Mutating a nanobody against a DUF5615 family PIN-like protein

The starting design is a 116-residue nanobody (VHH) directed at a DUF5615 family PIN-like protein from Pseudomonadota.

Starting design: EVQLVESGGGQVETGGSLRLSCQASGSILDLDEVAWFRQRPGKEREFVATIMIESGGTTYGSSVKGRFTISRDNAKSTVYLQMNSLKPEDTAVYYCYAREGKVESWGQGTQVTVSS

Target: MKFFFDNNLPPALAKALHALSEPTGHSASHLRDMFPAAIPDAEWIDALASESGWSIVTHDKLNKGLEREALRRAGLIVFFLDRGWSNHSFWDKAHNLVRWCPRIIDQSGGMRGGAAFKVPYNFSGKGQFEQVIL

Predicted structure:
């Protein structure tokens, strides 16, 4: 599985997740490693949709307007980090995202067509996602 | 901030080819990325292609993938956009873009016109 992280998360975190995921056949890429910083969100969404195997990890503010329409057309699996991720330090976000990473990988492993999930900040129980409507 | 000068625009018939050039004032090896954007009549500026300078990785907008190729010549401090199988929808002003850290630079643009 190929995972894409947008500018809502730092590039260093995507690199760390890539290193952790690569031994099991998964990869992580950051927007800044693939697209110009000035790219509108709808356009990188459309570009990813033209390739197979991408799942998107982004902040829930993208579930609006033209960006929501682009995500819906893309038919990809999307993980929205909910509002609970705001106002945390880099290391706190890194800690929690590393904990969520295996569940995100497992969720994206099936061929189910487009789907969207909300990822709470705190990992509890077995790591439950809320599926959301685009 | 780097100075960017585009050239190679012009008129071409549907199915034709053009090669755009973007010459940078300093070494492109100092840049993080160089990209092409375009603005079609009455539309907002849209992404066309990018090259990441350190890795050499390239990425394309969905409307041009398979038809356009971005490349570079480090010795000439120049990035190219080879445009093949041109369509009337490719008619636009094409802008070169570069970034070094947080500093962004844009060229003034070159017109490409594709006639039916």
């Amino acid at each position: 599985m190929k995972f894409f992280f947008d500018n809502n998360l730092p590039p260093a975190l995507a690199k760390a997740l890539h290193a952790l995921s690569e031994p099991t056949g998964h990869s992580a890429s950051h927007l800044r490693d693939m697209f110009p910083a000035a790219i509108p969100d709808a356009e990188w969404i459309d570009a990813l949709a033209s390739e197979s195997g991408w799942s998107i990890v982004t902040h829930d503010k993208l579930n609006k307007g033209l960006e929501r329409e682009a995500l819906r057309r893309a038919g990809l699996i999307v993980f929205f980090l909910d509002r609970g991720w705001s106002n945390h330090s880099f290391w706190d976000k890194a800690h929690n995202l590393v904990r969520w990473c295996p569940r995100i990988i497992d969720q994206s492993g099936g061929m189910r067509g487009g789907a969207a999930f909300k990822v709470p900040y705190n990992f509890s129980g077995k790591g439950q996602f809320e599926q959301v409507i685009l | 901030e780097v100075q960017l000068v585009e050239s190679g625009g012009g008129q071409v018939e549907t199915g034709g080819s053009l090669r755009l050039s973007c010459q940078a004032s300093g070494s492109i090896l100092d840049l993080d990325e160089v990209a092409w954007f375009r603005q079609r009549p009455g539309k907002e500026r849209e992404f066309v292609a990018t090259i990441m300078i350190e890795s050499g990785g390239t990425t394309y907008g969905s409307s041009v993938k398979g038809r356009f190729t971005i490349s570079r010549d480090n010795a000439k401090s120049t990035v190219y956009l080879q445009m093949n199988s041109l369509k009337p929808e490719d008619t636009a002003v094409y802008y070169c873009y570069a970034r070094e850290g947080k500093v962004e630079s844009w060229g003034q643009g070159t017109q490409v016109t594709v006639s039916s």

All structures and binding effects described here are computed, and none is measured. Residues are numbered sequentially along each chain, without an antibody numbering scheme.

The nanobody sits over a target loop running from F35 to I39. Binder E33 and A35 in CDR1, T50 in CDR2, Y97 in CDR3 and the framework residues F37 and F47 gather around target P36, while binder R99 lies against target A37. In CDR2, M52 and T59 reach target F35 and the end of the helix just before it. Farther along, the backbone of binder F47 hydrogen-bonds to target E43, which is also close to the like-charged binder E46. Binder K65 forms a salt bridge with target E51. This design is the first lead, and each step mutates whichever design is the current lead.

Step 1. The mutation is T59L, in CDR2, where threonine hydrogen-bonds to the backbone of target M34 and rests against target F35. Applied to the current lead, T59L is predicted to disfavor binding, and it is dropped. The variant has no reliable placement on the target, so its contacts cannot be read. Leucine lacks a hydroxyl, and in this background it may gain too little packing to make up for the hydrogen bond.

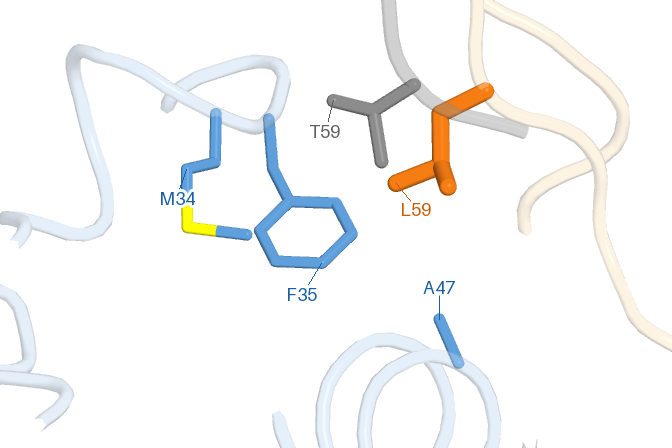
T59L beside target M34, F35 and A47, with the old side chain in gray, the new one in orange and target residues in blue. Only one of the repeated predictions is pictured each time, with dashes for its possible hydrogen bonds; the text counts only contacts that most of the models share.

Step 2. E33Q changes a CDR1 glutamate that touches target P36 and hydrogen-bonds to the backbone of target A37. The variant is set against the current lead, and its predicted binding is superior, so E33Q is carried forward. Q33 stays against P36 and now bonds to the backbone of target F35. Binder T50 and M52 lose touch with F35, and binder Y97 with target A38. This face of the target is rich in acidic residues, so an amide probably suits it by offering hydrogen bonds without a negative charge.

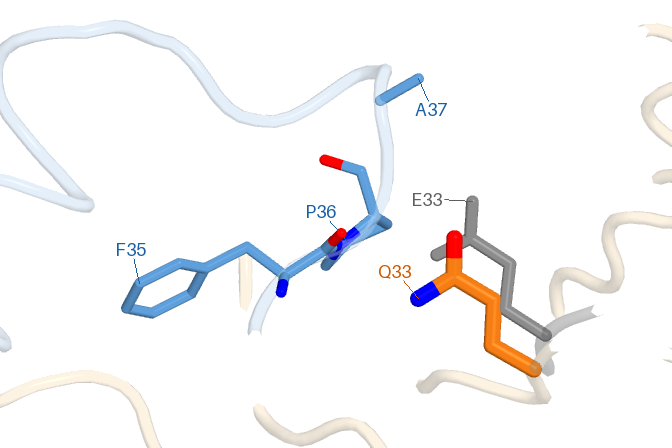
E33Q with target F35, P36 and A37.

Step 3. T59L is made again, now alongside Q33. The threonine still bonds to the backbone of target M34 and touches target F35. With T59L applied, modelled binding is roughly maintained, and the current lead keeps T59. L59 lies against target M34, F35 and E51. Binder Q33 adds a bond to the M34 backbone and contact with F35, and binder K65 bonds to the backbone of target S50. These gains may about offset the loss of threonine's hydrogen bond.

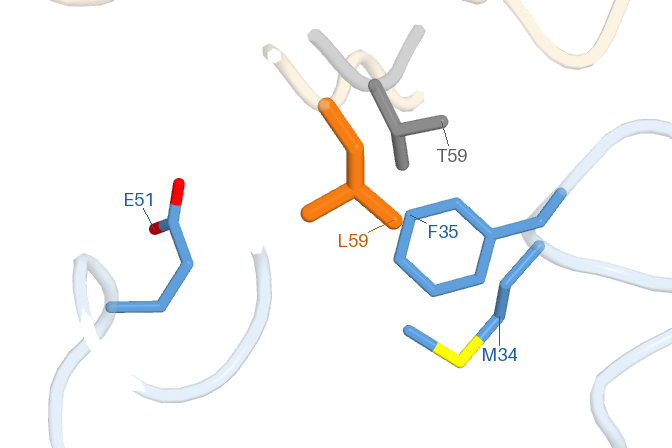
T59L with target M34, F35 and E51.

Step 4. A35N, Y97R and R99V come together. Binder A35 and Y97 both touch target P36, and R99 hydrogen-bonds to the backbone of target R32. There is reason to expect that the set makes binding much weaker, and it is dropped. No dependable bound structure emerges. Polar and charged groups may be poor partners for the nonpolar proline ring, and valine cannot make arginine's side-chain bond, but the effects cannot be separated.

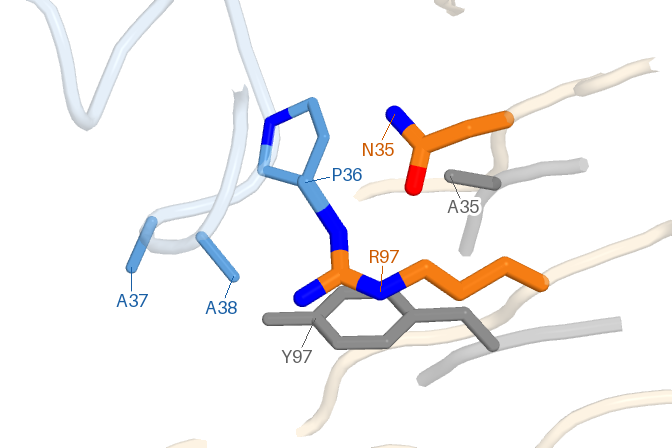
Y97R and A35N with target P36, A37 and A38.

Step 5. The mutations are A35M, T50L and M52W. Binder A35 and T50 contact target P36, and M52 contacts target D33. In comparison to the current lead, this binder shows a loss of predicted affinity, and it is set aside. It docks differently, with M35 on target F35 and P36, and L50 only grazing target F35 and A47. W52 lies against target M34, F35, A47 and E51, and hydrogen-bonds to target S50 and the A47 backbone. The larger side chains probably do not fit the earlier arrangement, and tryptophan's broad contacts do not appear to compensate.

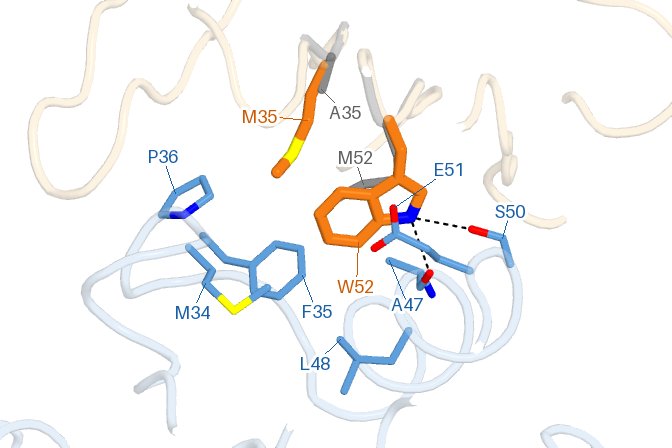
M52W and A35M, with the old binder laid onto the new pose, beside target M34, F35, P36, A47, L48, S50 and E51.

Step 6. M52Q replaces the CDR2 methionine that rests on target D33. Applied to the current lead, it is computed to be about binding-neutral, and it is not kept. Q52 rests on the same aspartate. The two side chains are similar in length and flexibility, which may be all this contact requires.

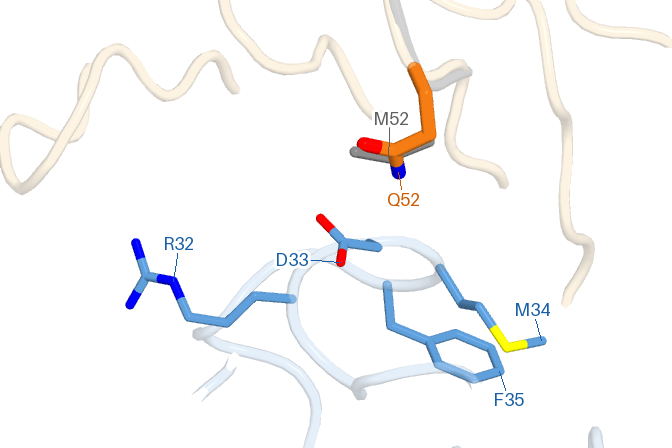
M52Q with target R32, D33, M34 and F35.

Step 7. V34A and I53F are combined with T59L. Binder V34 and I53 have no persistent contact with the target, while T59 bonds to the backbone of target M34 and touches target F35. Set against the current lead, the variant has superior predicted binding, and all three mutations are carried forward. The binder shifts, and L59 meets target M34, F35, L48 and E51. Binder Q33 moves onto M34 and F35 and bonds to the M34 backbone. Binder Q33 and A35 leave target P36, and binder F37 leaves target A38. A34 and F53 make no lasting contact either, yet T59L alone brings no gain in step 3. One or both may therefore adjust the binder's loops so that leucine sits better among the target's nonpolar side chains.

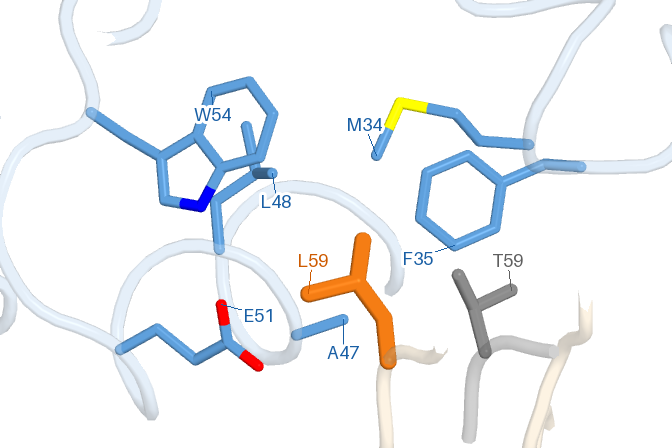
T59L with target M34, F35, A47, L48, E51 and W54.

Step 8. The mutations are M52I, L59V and E104Y. Binder M52 touches target D33 and M34, and L59 touches target M34, F35, L48 and E51. E104, in CDR3, hydrogen-bonds to the backbone of target A37. With the set applied, binding is expected to be greatly reduced, and the current lead stands. The variant cannot be placed with confidence. Isoleucine and valine branch close to the backbone and reach less far than the residues they replace, which may loosen CDR2 packing, though the tyrosine could also contribute.

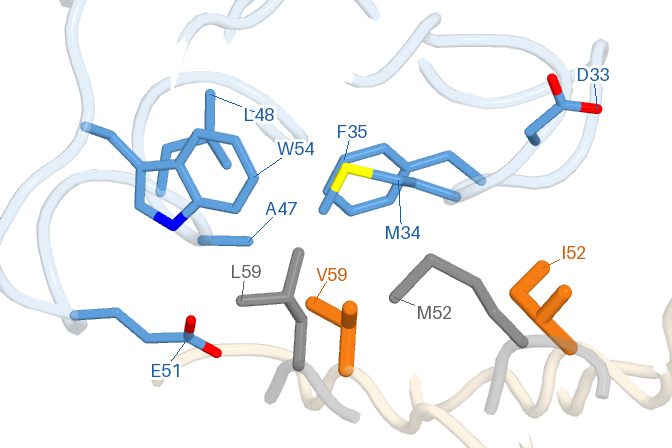
L59V and M52I with target D33, M34, F35, A47, L48, E51 and W54.

Step 9. T50S, M52P and Y97P are made together. Binder T50 touches target M34 and bonds to its backbone, M52 lies on target D33 and M34, and Y97 lies on target P36. There is reason to expect that these mutations make binding far weaker, and none is kept. There is no trustworthy pose to inspect. Proline restricts the backbone and removes its amide hydrogen, so distortion of CDR2 or CDR3 is a plausible cause.

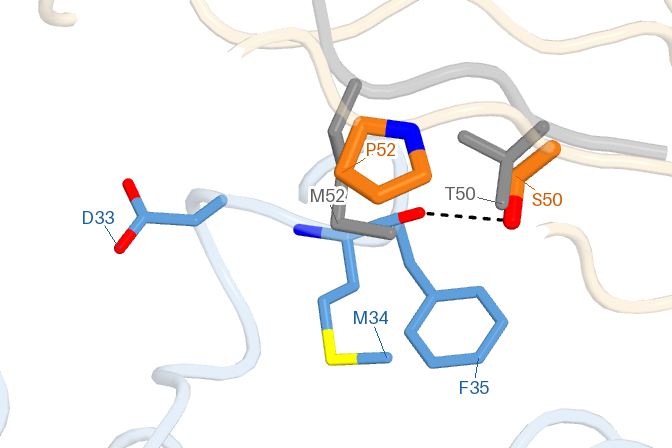
T50S and M52P with target D33, M34 and F35.

Step 10. E104R reverses the charge of the CDR3 residue that bonds to the backbone of target A37. In comparison to the current lead, the binder carrying E104R shows a large loss of predicted affinity, and it is dropped. It settles into no clear position, so contacts cannot explain the result. One possibility is that a long, positive side chain is poorly tolerated in the neighborhood of binder R99 and target R32.

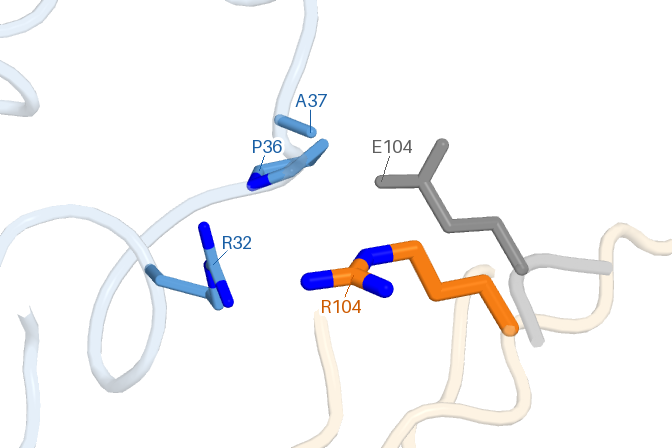
E104R with target R32, P36 and A37.

Step 11. The mutations are L59Y, Y97W and R99T. Binder L59 contacts target M34, F35, L48 and E51, and Y97 contacts target P36. R99 bonds to the backbone of target R32, close to that residue's positive charge. Applied to the current lead, the set is predicted to strongly disfavor binding, and it is discarded. In a shifted pose, Y59 keeps only M34 and F35, W97 stays on P36, and T99 has no stable contact. Binder Q33 trades its contacts with M34 and F35 for a bond to the F35 backbone, while binder A35 and F37 return to target P36 and A38, respectively. Reduced packing at position 59 and the lost arginine bond may both matter.

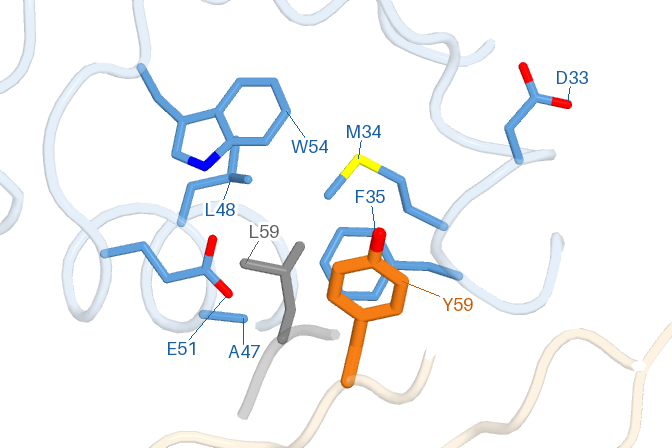
L59Y with target D33, M34, F35, A47, L48, E51 and W54.

Step 12. L59V is made alone, shortening the side chain that spans target M34, F35, L48 and E51. The variant is set against the current lead, and its computed binding is far inferior, so leucine stays. V59 reaches only F35. Binder Q33 stops packing against M34 and F35, and binder T50 against M34. Valine seems too short to fill this patch, and the neighboring contacts appear to loosen as a result. This mutation could account for much of the loss in step 8.

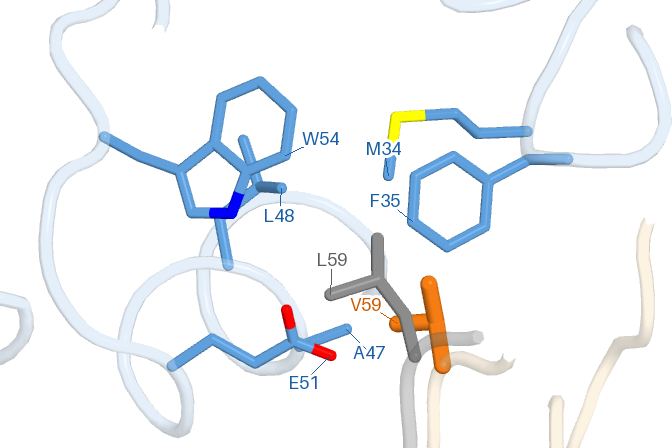
L59V with target M34, F35, A47, L48, E51 and W54.

Step 13. M52Q, G57T and T58L all fall in CDR2. M52 touches target D33 and M34, G57 has no regular partner, and T58 just brushes target E51. With these mutations applied, modelled binding is enhanced, and the variant becomes the current lead. Q52 and L58 keep the contacts of the residues they replace, while T57 now lies against target M34 and W54. Adding a side chain beside these nonpolar residues is the likeliest source of the gain, especially as M52Q is about neutral in step 6, but G57T is not tested alone.

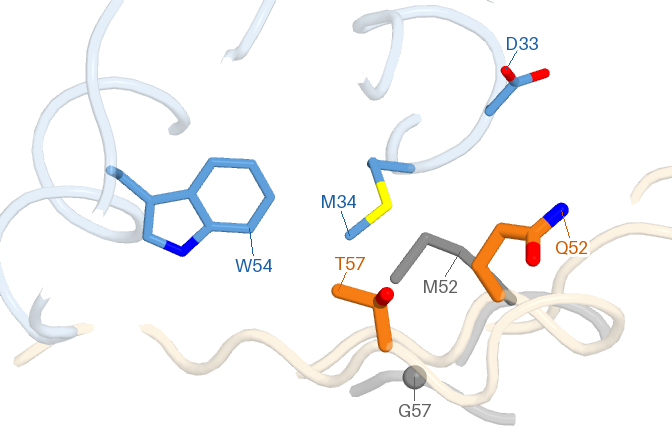
M52Q and G57T with target D33, M34 and W54.

Step 14. E104V puts a small nonpolar residue in place of the glutamate bonded to the backbone of target A37. There is reason to expect that it makes binding neither clearly stronger nor weaker, and E104 is retained. V104 has no consistent contact, and the binder shifts. Its Q33 leaves target M34 and F35 to bond with the backbone of target R32, while its A35 and F37 regain target P36 and A38. The bond to A37 thus looks dispensable, which suggests that the loss in step 10 comes mainly from introducing arginine.

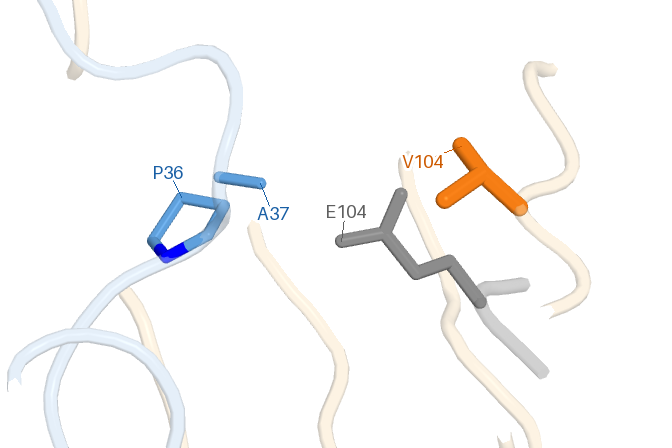
E104V with target P36 and A37.

Step 15. Y97T, R99Y and E104M all alter CDR3. Y97 touches target P36, and E104 bonds to the backbone of target A37. R99 bonds to the backbone of target R32 and forms a salt bridge with target D33. In comparison to the current lead, this binder shows a large loss of computed affinity, and it is dropped. T97 loses contact, Y99 lies on P36 and A37 and bonds to the backbones of target A37 and A38, and M104 touches A38. The pose shifts, bringing binder A35 onto P36 and binder F37 onto target A38 and I39, and taking binder Q33 off target M34 and F35. The added loop contacts probably cannot replace the salt bridge and the aromatic ring at position 97.

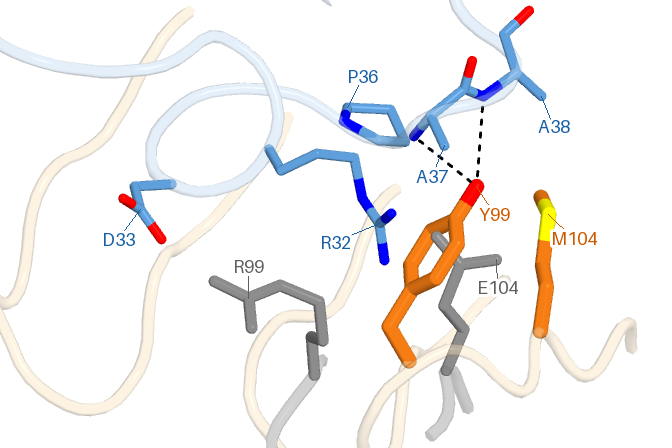
R99Y and E104M with target R32, D33, P36, A37 and A38.

Step 16. L59I substitutes an isomer for the leucine, which now contacts target M34, F35, A47, L48 and W54. Applied to the current lead, L59I is predicted to disfavor binding, and it is not kept. I59 holds only M34 and F35, and binder Q33, A35 and F37 change partners as in step 14. Since that rearrangement carries no clear cost there, the likelier cause is that isoleucine, branching nearer the backbone, misses A47, L48 and W54.

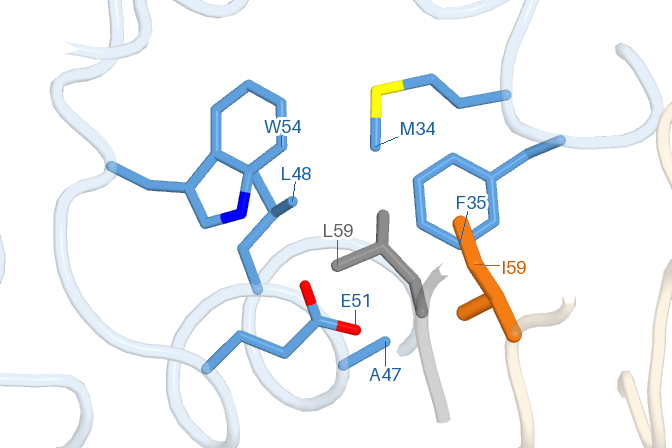
L59I with target M34, F35, A47, L48, E51 and W54.

The best design overall comes from step 13 and carries E33Q, V34A, M52Q, I53F, G57T, T58L and T59L. Its predicted binding is far better than that of the starting design, although the modelled interface is only moderately certain.

Final design: EVQLVESGGGQVETGGSLRLSCQASGSILDLDQAAWFRQRPGKEREFVATIQFESGTLLYGSSVKGRFTISRDNAKSTVYLQMNSLKPEDTAVYYCYAREGKVESWGQGTQVTVSS

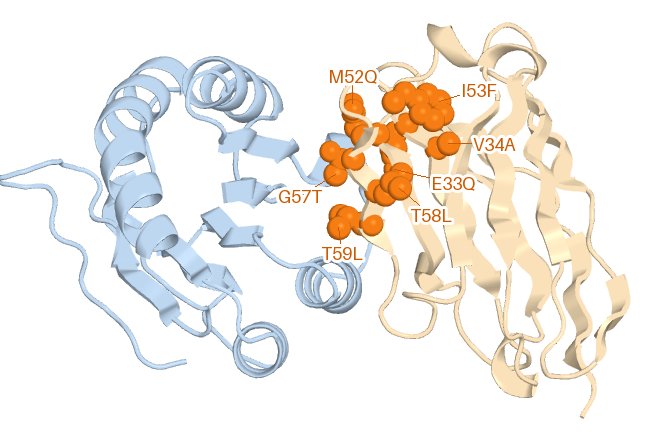
The whole final complex, with the target in pale blue, the binder in pale orange and the side chains that differ from the start as orange spheres.

The predictions favor a binder that covers the target's nonpolar patch of M34, F35, A47, L48 and W54 with CDR2. Leucine at binder position 59 does this best among the residues tried, but its benefit depends on its surroundings: it appears only with Q33 and the A34 and F53 pair in place. T57, gained together with Q52 and L58, adds to the coverage of M34 and W54. At binder position 33, a neutral amide is favored over an acid, and it joins binder T50 in bonding to the backbone of target M34.

Around this patch, the favored design keeps its aromatic F37, Y97 and W106 on target P36, and its F47 across target F35, I39, E43 and A47. It meets the target's acids with positive or polar groups: binder R99 pairs with D33, K65 with E51, and S62 with D46. These roles rest on the modelled contacts, as none is tested by a single mutation. Binder position 52 accepts methionine or glutamine, and position 104 accepts glutamate or valine.

The predictions argue against replacing L59 with valine or isoleucine, and against arginine at position 104. They also disfavor the combinations that enlarge binder positions 35, 50 and 52, put proline at 52 and 97, or replace Y97 and R99 together.